# A minibinder for ferrous iron transporter A

The binder covers a small surface on ferrous iron transporter A from Legionellales: a stretch of helix bearing arginines and leucines, the loop that follows it, and an arginine from another loop. The binder is 75 residues long and meets this surface with its first two helices.

Target sequence: MVNITELVQGDKVRLTSFGSTDMQYRRRLLSLGVTCGTEFSVVRLAPLGCPIQIEVRGTALTLRKEEANQLVLEYV

Starting binder: MRQLRIAFVDLSFEFIRTGSSMVAKDMEFILGLMAKLDSRLRPLYNFIVKKLKEKGRITKEEAQEILDGVLKILN

Computed backbone of the complex, before any changes:
């Protein structure tokens, strides 16, 4: 299992669980089509390591580590 | 609608597999957004809202019925 804070550009992971992610943030991700089992790749990191730009099914999303650090991920 | 449909199908399969009440609440949330975009889905949304309000849960059979209804309406 891996945490969002460990990811670098080019990593590809799968969401296995939302864990203790805040409900409003979970639902925001759900509304964007991000569910358990969804794969995403890290496109780039900002120079200070946040935010993280990811790609899901061809769509770019940005994540903030403090909002996403409870997501349970696994390397693909 | 595409992203919402993907989310709803995935949540429905997860619920049928696990029975998780949190997943059922997420299904209600997503179906509510879908029903705002396509009013034909409102009866299905009202059904899940009523079941969760009255019973705090839905059955796996009810989740399957809701999923089937959504897919029939959306093709």
């Amino acid at each position: 299992m891996v945490n969002i804070t460990e990811l670098v550009q080019g990593d590809k992971v799968r969401l296995t669980s939302f864990g203790s992610t805040d409900m409003q943030y979970r639902r925001r991700l759900l509304s964007l089509g991000v569910t358990c089992g969804t794969e995403f790749s890290v496109v780039r990191l900002a120079p200070l390591g946040c935010p993280i730009q990811i790609e899901v099914r061809g769509t770019a999303l940005t994540l903030r580590k403090e909002e996403a650090n409870q997501l349970v991920l696994e390397y693909v | 609608m595409r992203q919402l449909r993907i989310a709803f199908v995935d949540l429905s399969f997860e619920f049928i597999r696990t029975g998780s009440s949190m997943v059922a609440k997420d299904m209600e949330f997503i179906l509510g957004l879908m029903a705002k975009l396509d009013s034909r889905l409102r009866p299905l949304y009202n059904f899940i809202v009523k079941k969760l309000k009255e019973k705090g849960r839905i059955t796996k059979e009810e989740a399957q019925e809701i999923l089937d209804g959504v897919l029939k309406i959306l093709n």

All structures and binding effects described here are computed, and none has been measured. Each step makes one replacement in the binder and is compared with the baseline, the best design up to that point.

## The target helix and its end

Q: Binder Leu11 sits in helix 1. What does L11F do?

A: It is predicted to be damaging, so Leu11 stays. Leucine rests against target Leu30, whereas the phenylalanine variant cannot be placed reliably on the target. The rigid ring may be too bulky for this spot, though there is no dependable structure to confirm it.

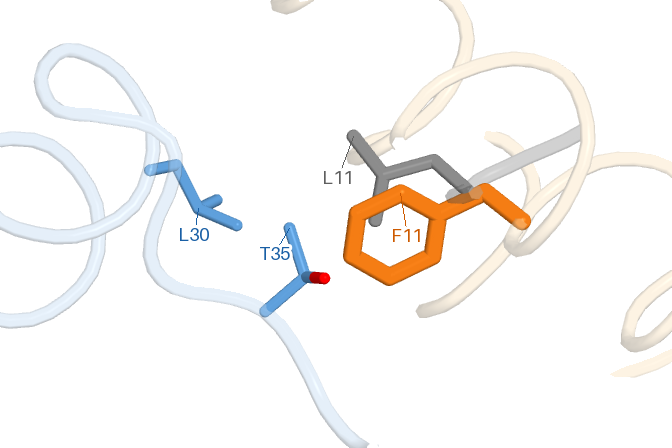
L11F near target Leu30 and Thr35, with the old side chain in gray, the new one in orange and target residues in blue. The close-ups each come from a single predicted structure, whose polar contacts are dashed; the discussion ignores those that don't recur across predictions.

Q: How does K25E, a charge reversal in binder helix 2, fare?

A: Predicted affinity increases greatly, and Glu25 enters the baseline. Both lysine and glutamate form a backbone hydrogen bond to target Arg27, so that contact does not explain the gain. The likely reason is electrostatic: a negative side chain replaces a positive one near target Arg26 and Arg27.

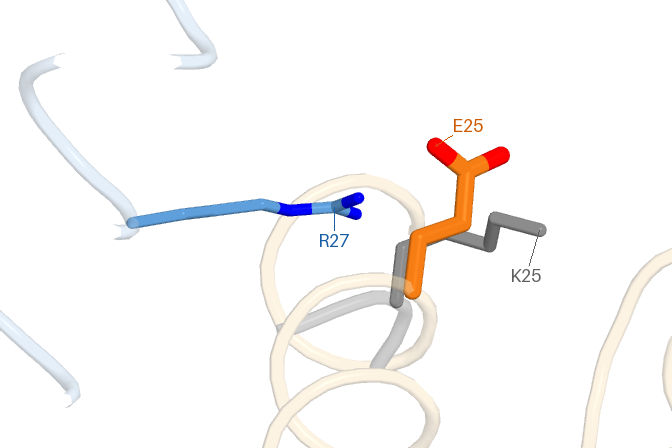
K25E beside target Arg27.

Q: Q3N shortens an amide side chain near the start of helix 1. What follows?

A: The variant ranks higher and becomes the baseline. Binder Gln3 lay against target Leu32. Asn3 keeps that contact, adds a hydrogen bond to the Leu32 backbone and also touches target Gly33. The shorter side chain may fit the end of the target helix more neatly, although one comparison cannot show whether the added contacts cause the gain.

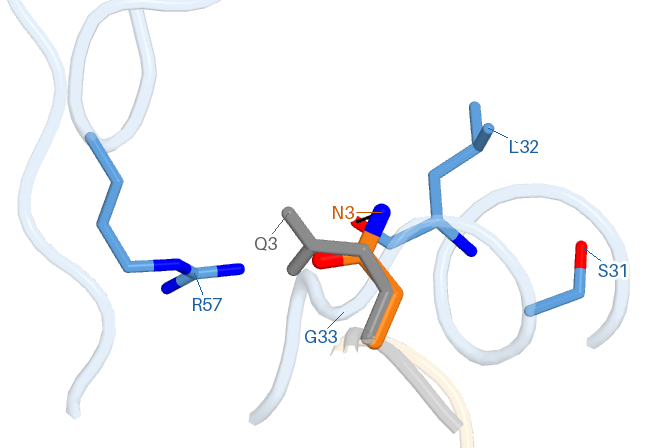
Q3N with target Ser31, Leu32, Gly33 and Arg57.

Q: What happens when L11A trims binder Leu11 to a methyl group?

A: The predicted effect is strongly negative, and leucine is retained. Ala11 loses the packing against target Leu30 and only grazes target Thr35. The binder also shifts: its Asn3 leaves target Leu32 and Gly33 to hydrogen-bond with Arg57, while its Ala7 and Glu14 settle against target Gly33 and Cys36, respectively. With both a larger and a smaller residue ranking lower, leucine seems well sized to hold the binder in place.

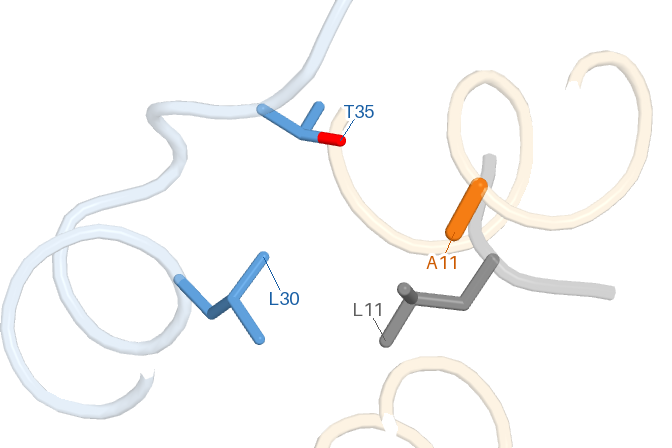
L11A with target Leu30 and Thr35.

Q: A7S adds a hydroxyl group in helix 1. How does it compare?

A: It is predicted to be advantageous and is carried forward. Binder Ala7 made only glancing contact with target Leu30 and Thr35. Ser7 sits against Leu30 and hydrogen-bonds to its backbone. Serine probably helps by satisfying a polar main-chain group while taking up little extra room.

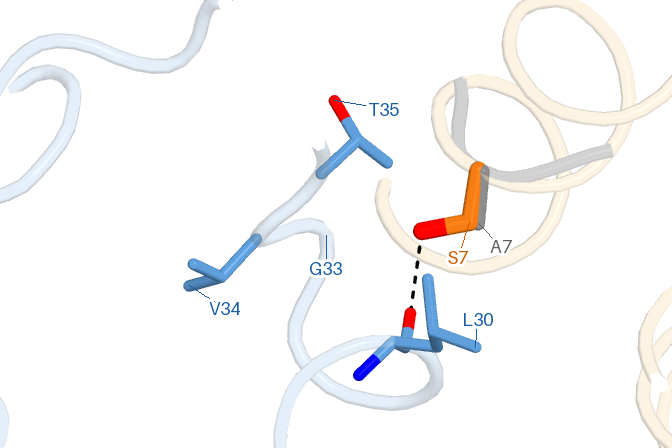
A7S among target Leu30, Gly33, Val34 and Thr35.

## The arginine pair and the binder's outlying helix

Q: What comes of M22D, which puts another acid in helix 2?

A: Predicted affinity decreases, so Met22 remains. The methionine lies along target Arg26, but aspartate finds no lasting contact. An acid near an arginine looks attractive, yet this short side chain apparently gives up the packing without reaching a position for a salt bridge.

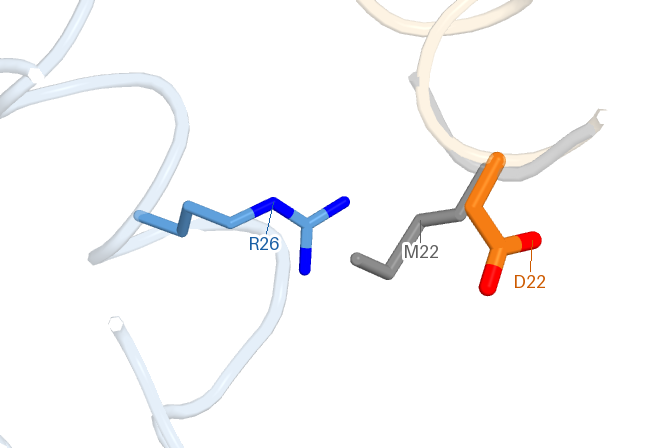
M22D beside target Arg26.

Q: Binder Leu41 lies in helix 3. What is the effect of L41F?

A: The ranking is about the same, and the baseline keeps leucine. Neither residue makes a persistent contact with the target, which fits the neutral result. Elsewhere, binder Ser7 loses its packing against target Leu30, at no evident cost.

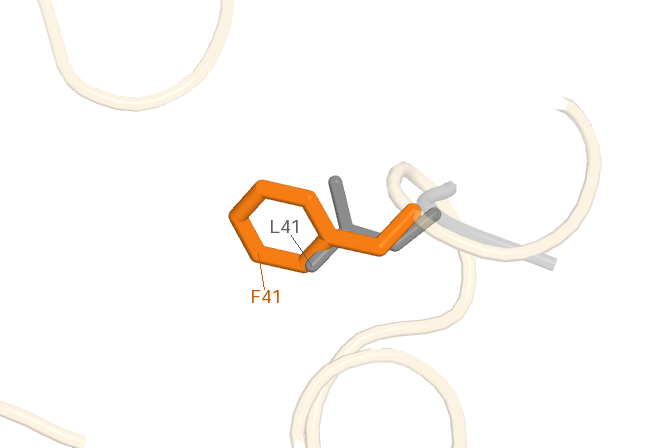
L41F, with no target residue close enough to be drawn.

Q: F29Y adds a hydroxyl to an aromatic ring in helix 2. How does it rank?

A: About level with the baseline, so Phe29 stays. Both rings pack against target Arg27. A flat aromatic face suits an arginine side chain, and the extra hydroxyl appears neither to help nor to hinder.

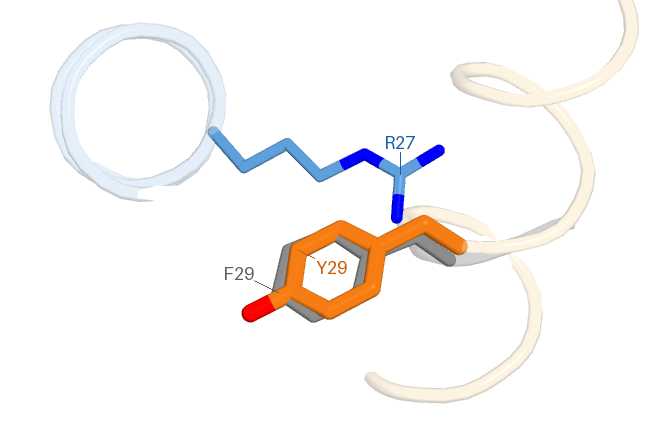
F29Y next to target Arg27.

## Along the loops and the helix face

Q: What does N3E, placing a charge early in helix 1, do to the design?

A: It is predicted to be tolerated, with no clear gain, and is not adopted. Binder Glu3 still touches target Leu32 and Gly33 but lacks the hydrogen bond that Asn3 makes to the Leu32 backbone. That bond therefore seems dispensable, and is unlikely to be the whole reason asparagine outranks glutamine.

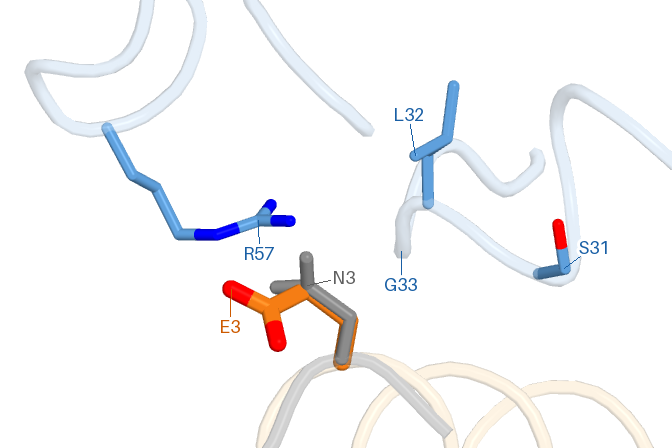
N3E with target Ser31, Leu32, Gly33 and Arg57.

Q: D10N turns an acid in helix 1 into its amide. What is the result?

A: The predicted effect is positive, and Asn10 joins the baseline. Old and new residues both hydrogen-bond to target Thr35 and pack against it, so the contacts leave the gain unexplained. One possibility is that a neutral amide is cheaper to shield from water than a carboxylate whose partner is uncharged.

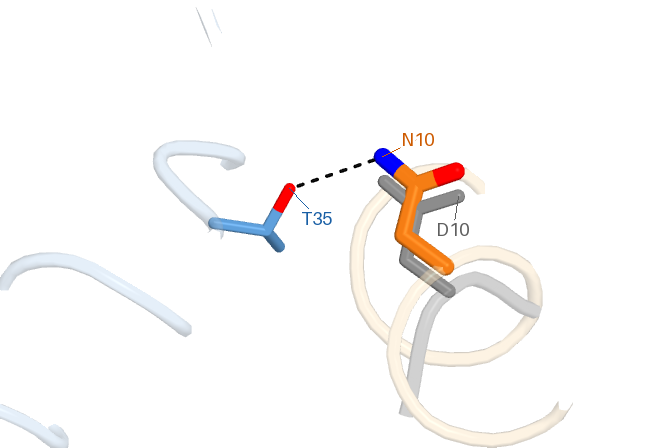
D10N beside target Thr35.

Q: How does F29Q, exchanging the ring in helix 2 for a flexible amide, fare?

A: It ranks far lower, and Phe29 is kept. Where phenylalanine lay against target Arg27, glutamine only brushes it, and the backbone hydrogen bond from binder Glu25 to that arginine disappears too. Since tyrosine is tolerated, an aromatic ring probably holds Arg27 in position for its other partners.

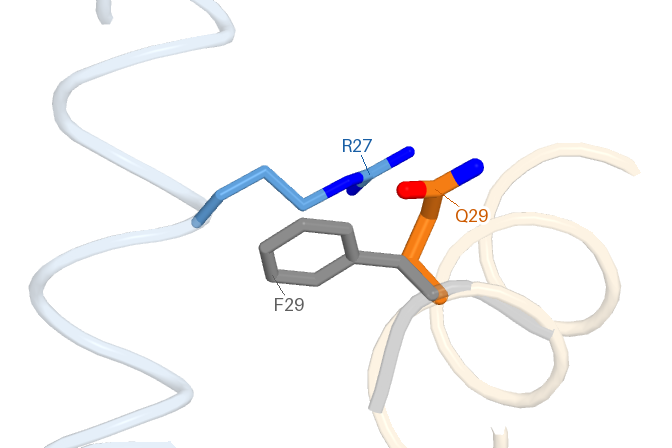
F29Q next to target Arg27.

Q: S7H brings an imidazole ring into helix 1. What happens?

A: The replacement is predicted to be severely damaging, and Ser7 stays. Serine hydrogen-bonds to the backbone of target Leu30, while the histidine variant has no trustworthy bound arrangement. Alanine and serine both fit here, which suggests that the binder helix passes too close to the target to admit a ring.

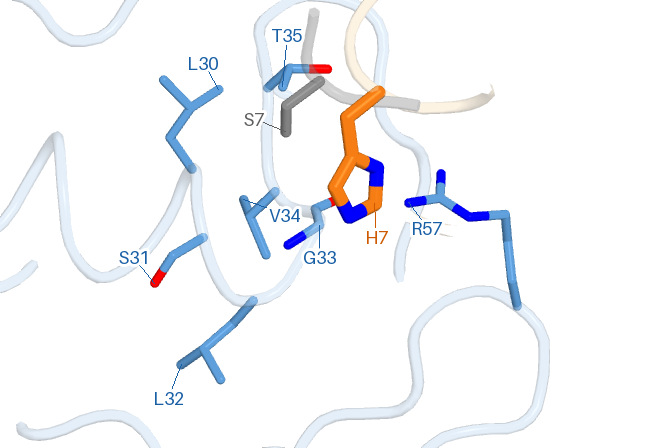
S7H with the target stretch from Leu30 to Thr35, and Arg57.

Q: What is the outcome of I6N, which makes a hydrophobic position in helix 1 polar?

A: Predicted affinity decreases, and the baseline retains Ile6. Isoleucine leans on target Arg57, whereas asparagine instead hydrogen-bonds to the backbone of target Gly33. Binder Arg2 also ceases to sit close to the like-charged Arg57. The new bond and the separated charges both sound helpful, so the lost packing presumably outweighs them.

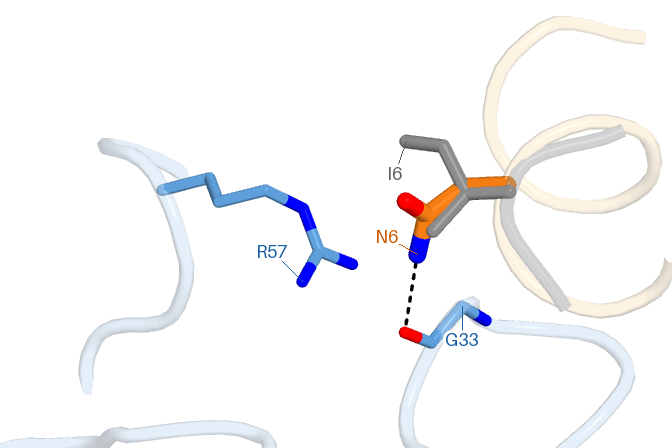
I6N with target Gly33 and Arg57.

## The arginines and the binder's N-terminal end

Q: D26W swaps a small acid in helix 2 for a large aromatic. How does it compare?

A: The predicted effect is sharply negative, so Asp26 remains. The aspartate forms salt bridges with target Arg26 and Arg27 and touches target Leu30. With tryptophan, no reliable complex emerges. Lost charge pairing and added bulk are both plausible causes, and this step cannot separate them.

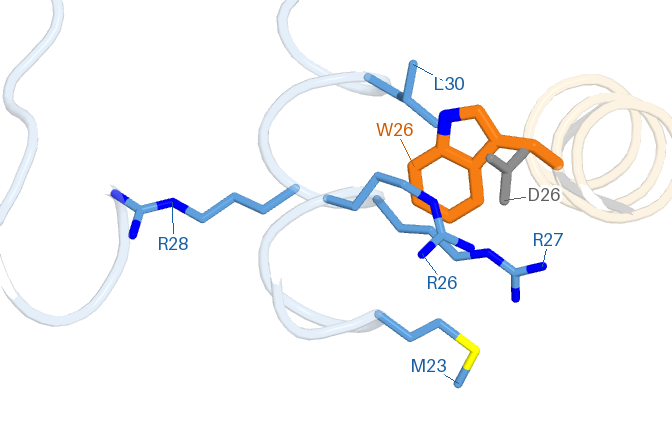
The D26W variant laid onto the baseline's pose, with target Met23, Arg26, Arg27, Arg28 and Leu30.

Q: What does F29Y do now that the baseline carries Asn10?

A: Once more it is predicted to be tolerated without clear benefit, and Phe29 stays. Tyrosine covers target Arg27 as phenylalanine does. Set against the glutamine result, this supports the view that the ring is what matters.

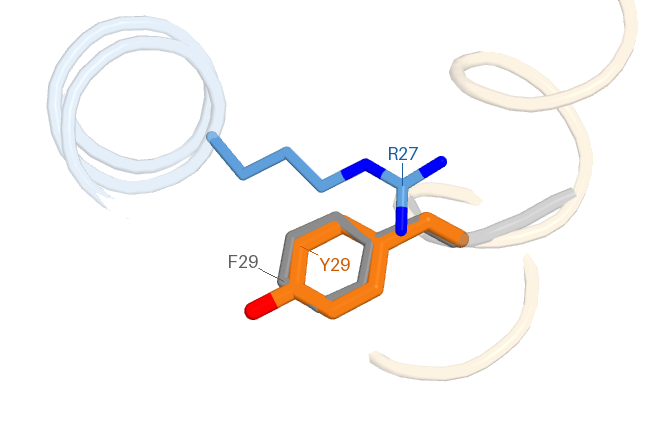
F29Y in the Asn10 baseline, beside target Arg27.

Q: R2N removes a positive charge from the start of helix 1. What follows?

A: Predicted affinity is essentially unchanged, and Arg2 is kept. Binder Arg2 lies near target Arg57, while asparagine has no consistent contact with the target. Any repulsion between the arginines seems minor, perhaps because flexible side chains at a chain end are well screened by water.

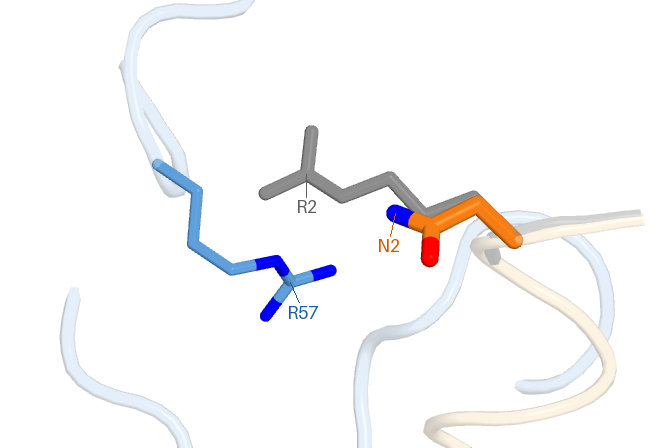
R2N near target Arg57.

Q: How does N3P, putting proline in the first turn of helix 1, rank?

A: Roughly even with the baseline, which keeps Asn3. Pro3 still packs against target Leu32 but loses the backbone hydrogen bond and the contact with target Gly33. Proline is often accommodated in a helix's first turn, where no backbone NH is needed for helical bonding. The contacts do not explain why glutamine, which also touches Leu32, falls behind asparagine when proline does not.

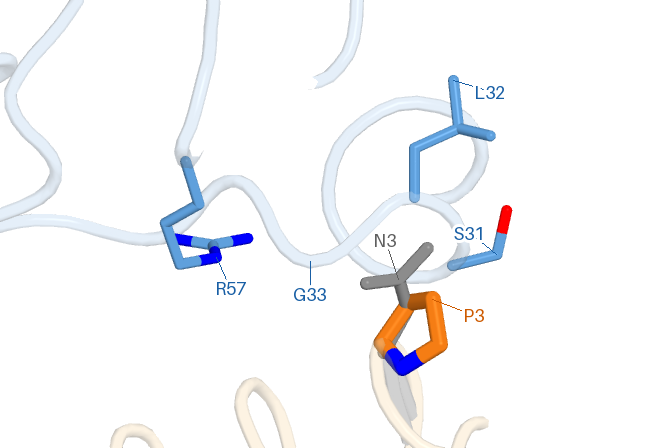
N3P with target Ser31, Leu32, Gly33 and Arg57.

## The whole interface

The best design overall carries Q3N/A7S/D10N/K25E and ranks far higher than the starting binder.

Final binder: MRNLRISFVNLSFEFIRTGSSMVAEDMEFILGLMAKLDSRLRPLYNFIVKKLKEKGRITKEEAQEILDGVLKILN

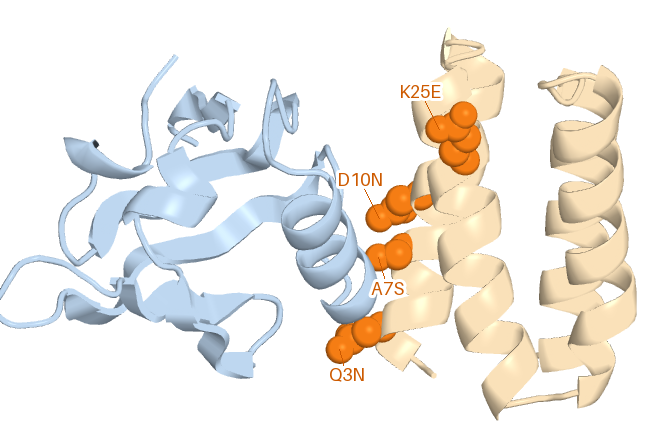
The final complex, with the target in pale blue, the binder in pale orange and the side chains of Q3N/A7S/D10N/K25E as orange spheres.

Opposite target Arg26 and Arg27, the predictions favor well-placed acids combined with packing from binder helix 2. Asp26 bridges both arginines, and glutamate is much preferred to lysine at position 25. Position 29 calls for an aromatic ring, either phenylalanine or tyrosine. Negative charge does not help everywhere, since methionine outranks aspartate at position 22.

Around target Leu30 and the loops, they favor a close fit from binder helix 1: leucine at position 11, a small hydrogen-bonding serine at 7, neutral asparagine at 10 against target Thr35, and hydrophobic isoleucine at 6 against target Arg57. Binder position 3 accepts asparagine, glutamate or proline, and positions 2 and 41 are indifferent to the replacements tried.

The predictions argue against bulky rings at binder positions 7, 11 and 26, against shrinking Leu11 to alanine, and against trading the packing side chains at 6, 22 and 29 for small or flexible polar ones, even when a new hydrogen bond comes with the trade.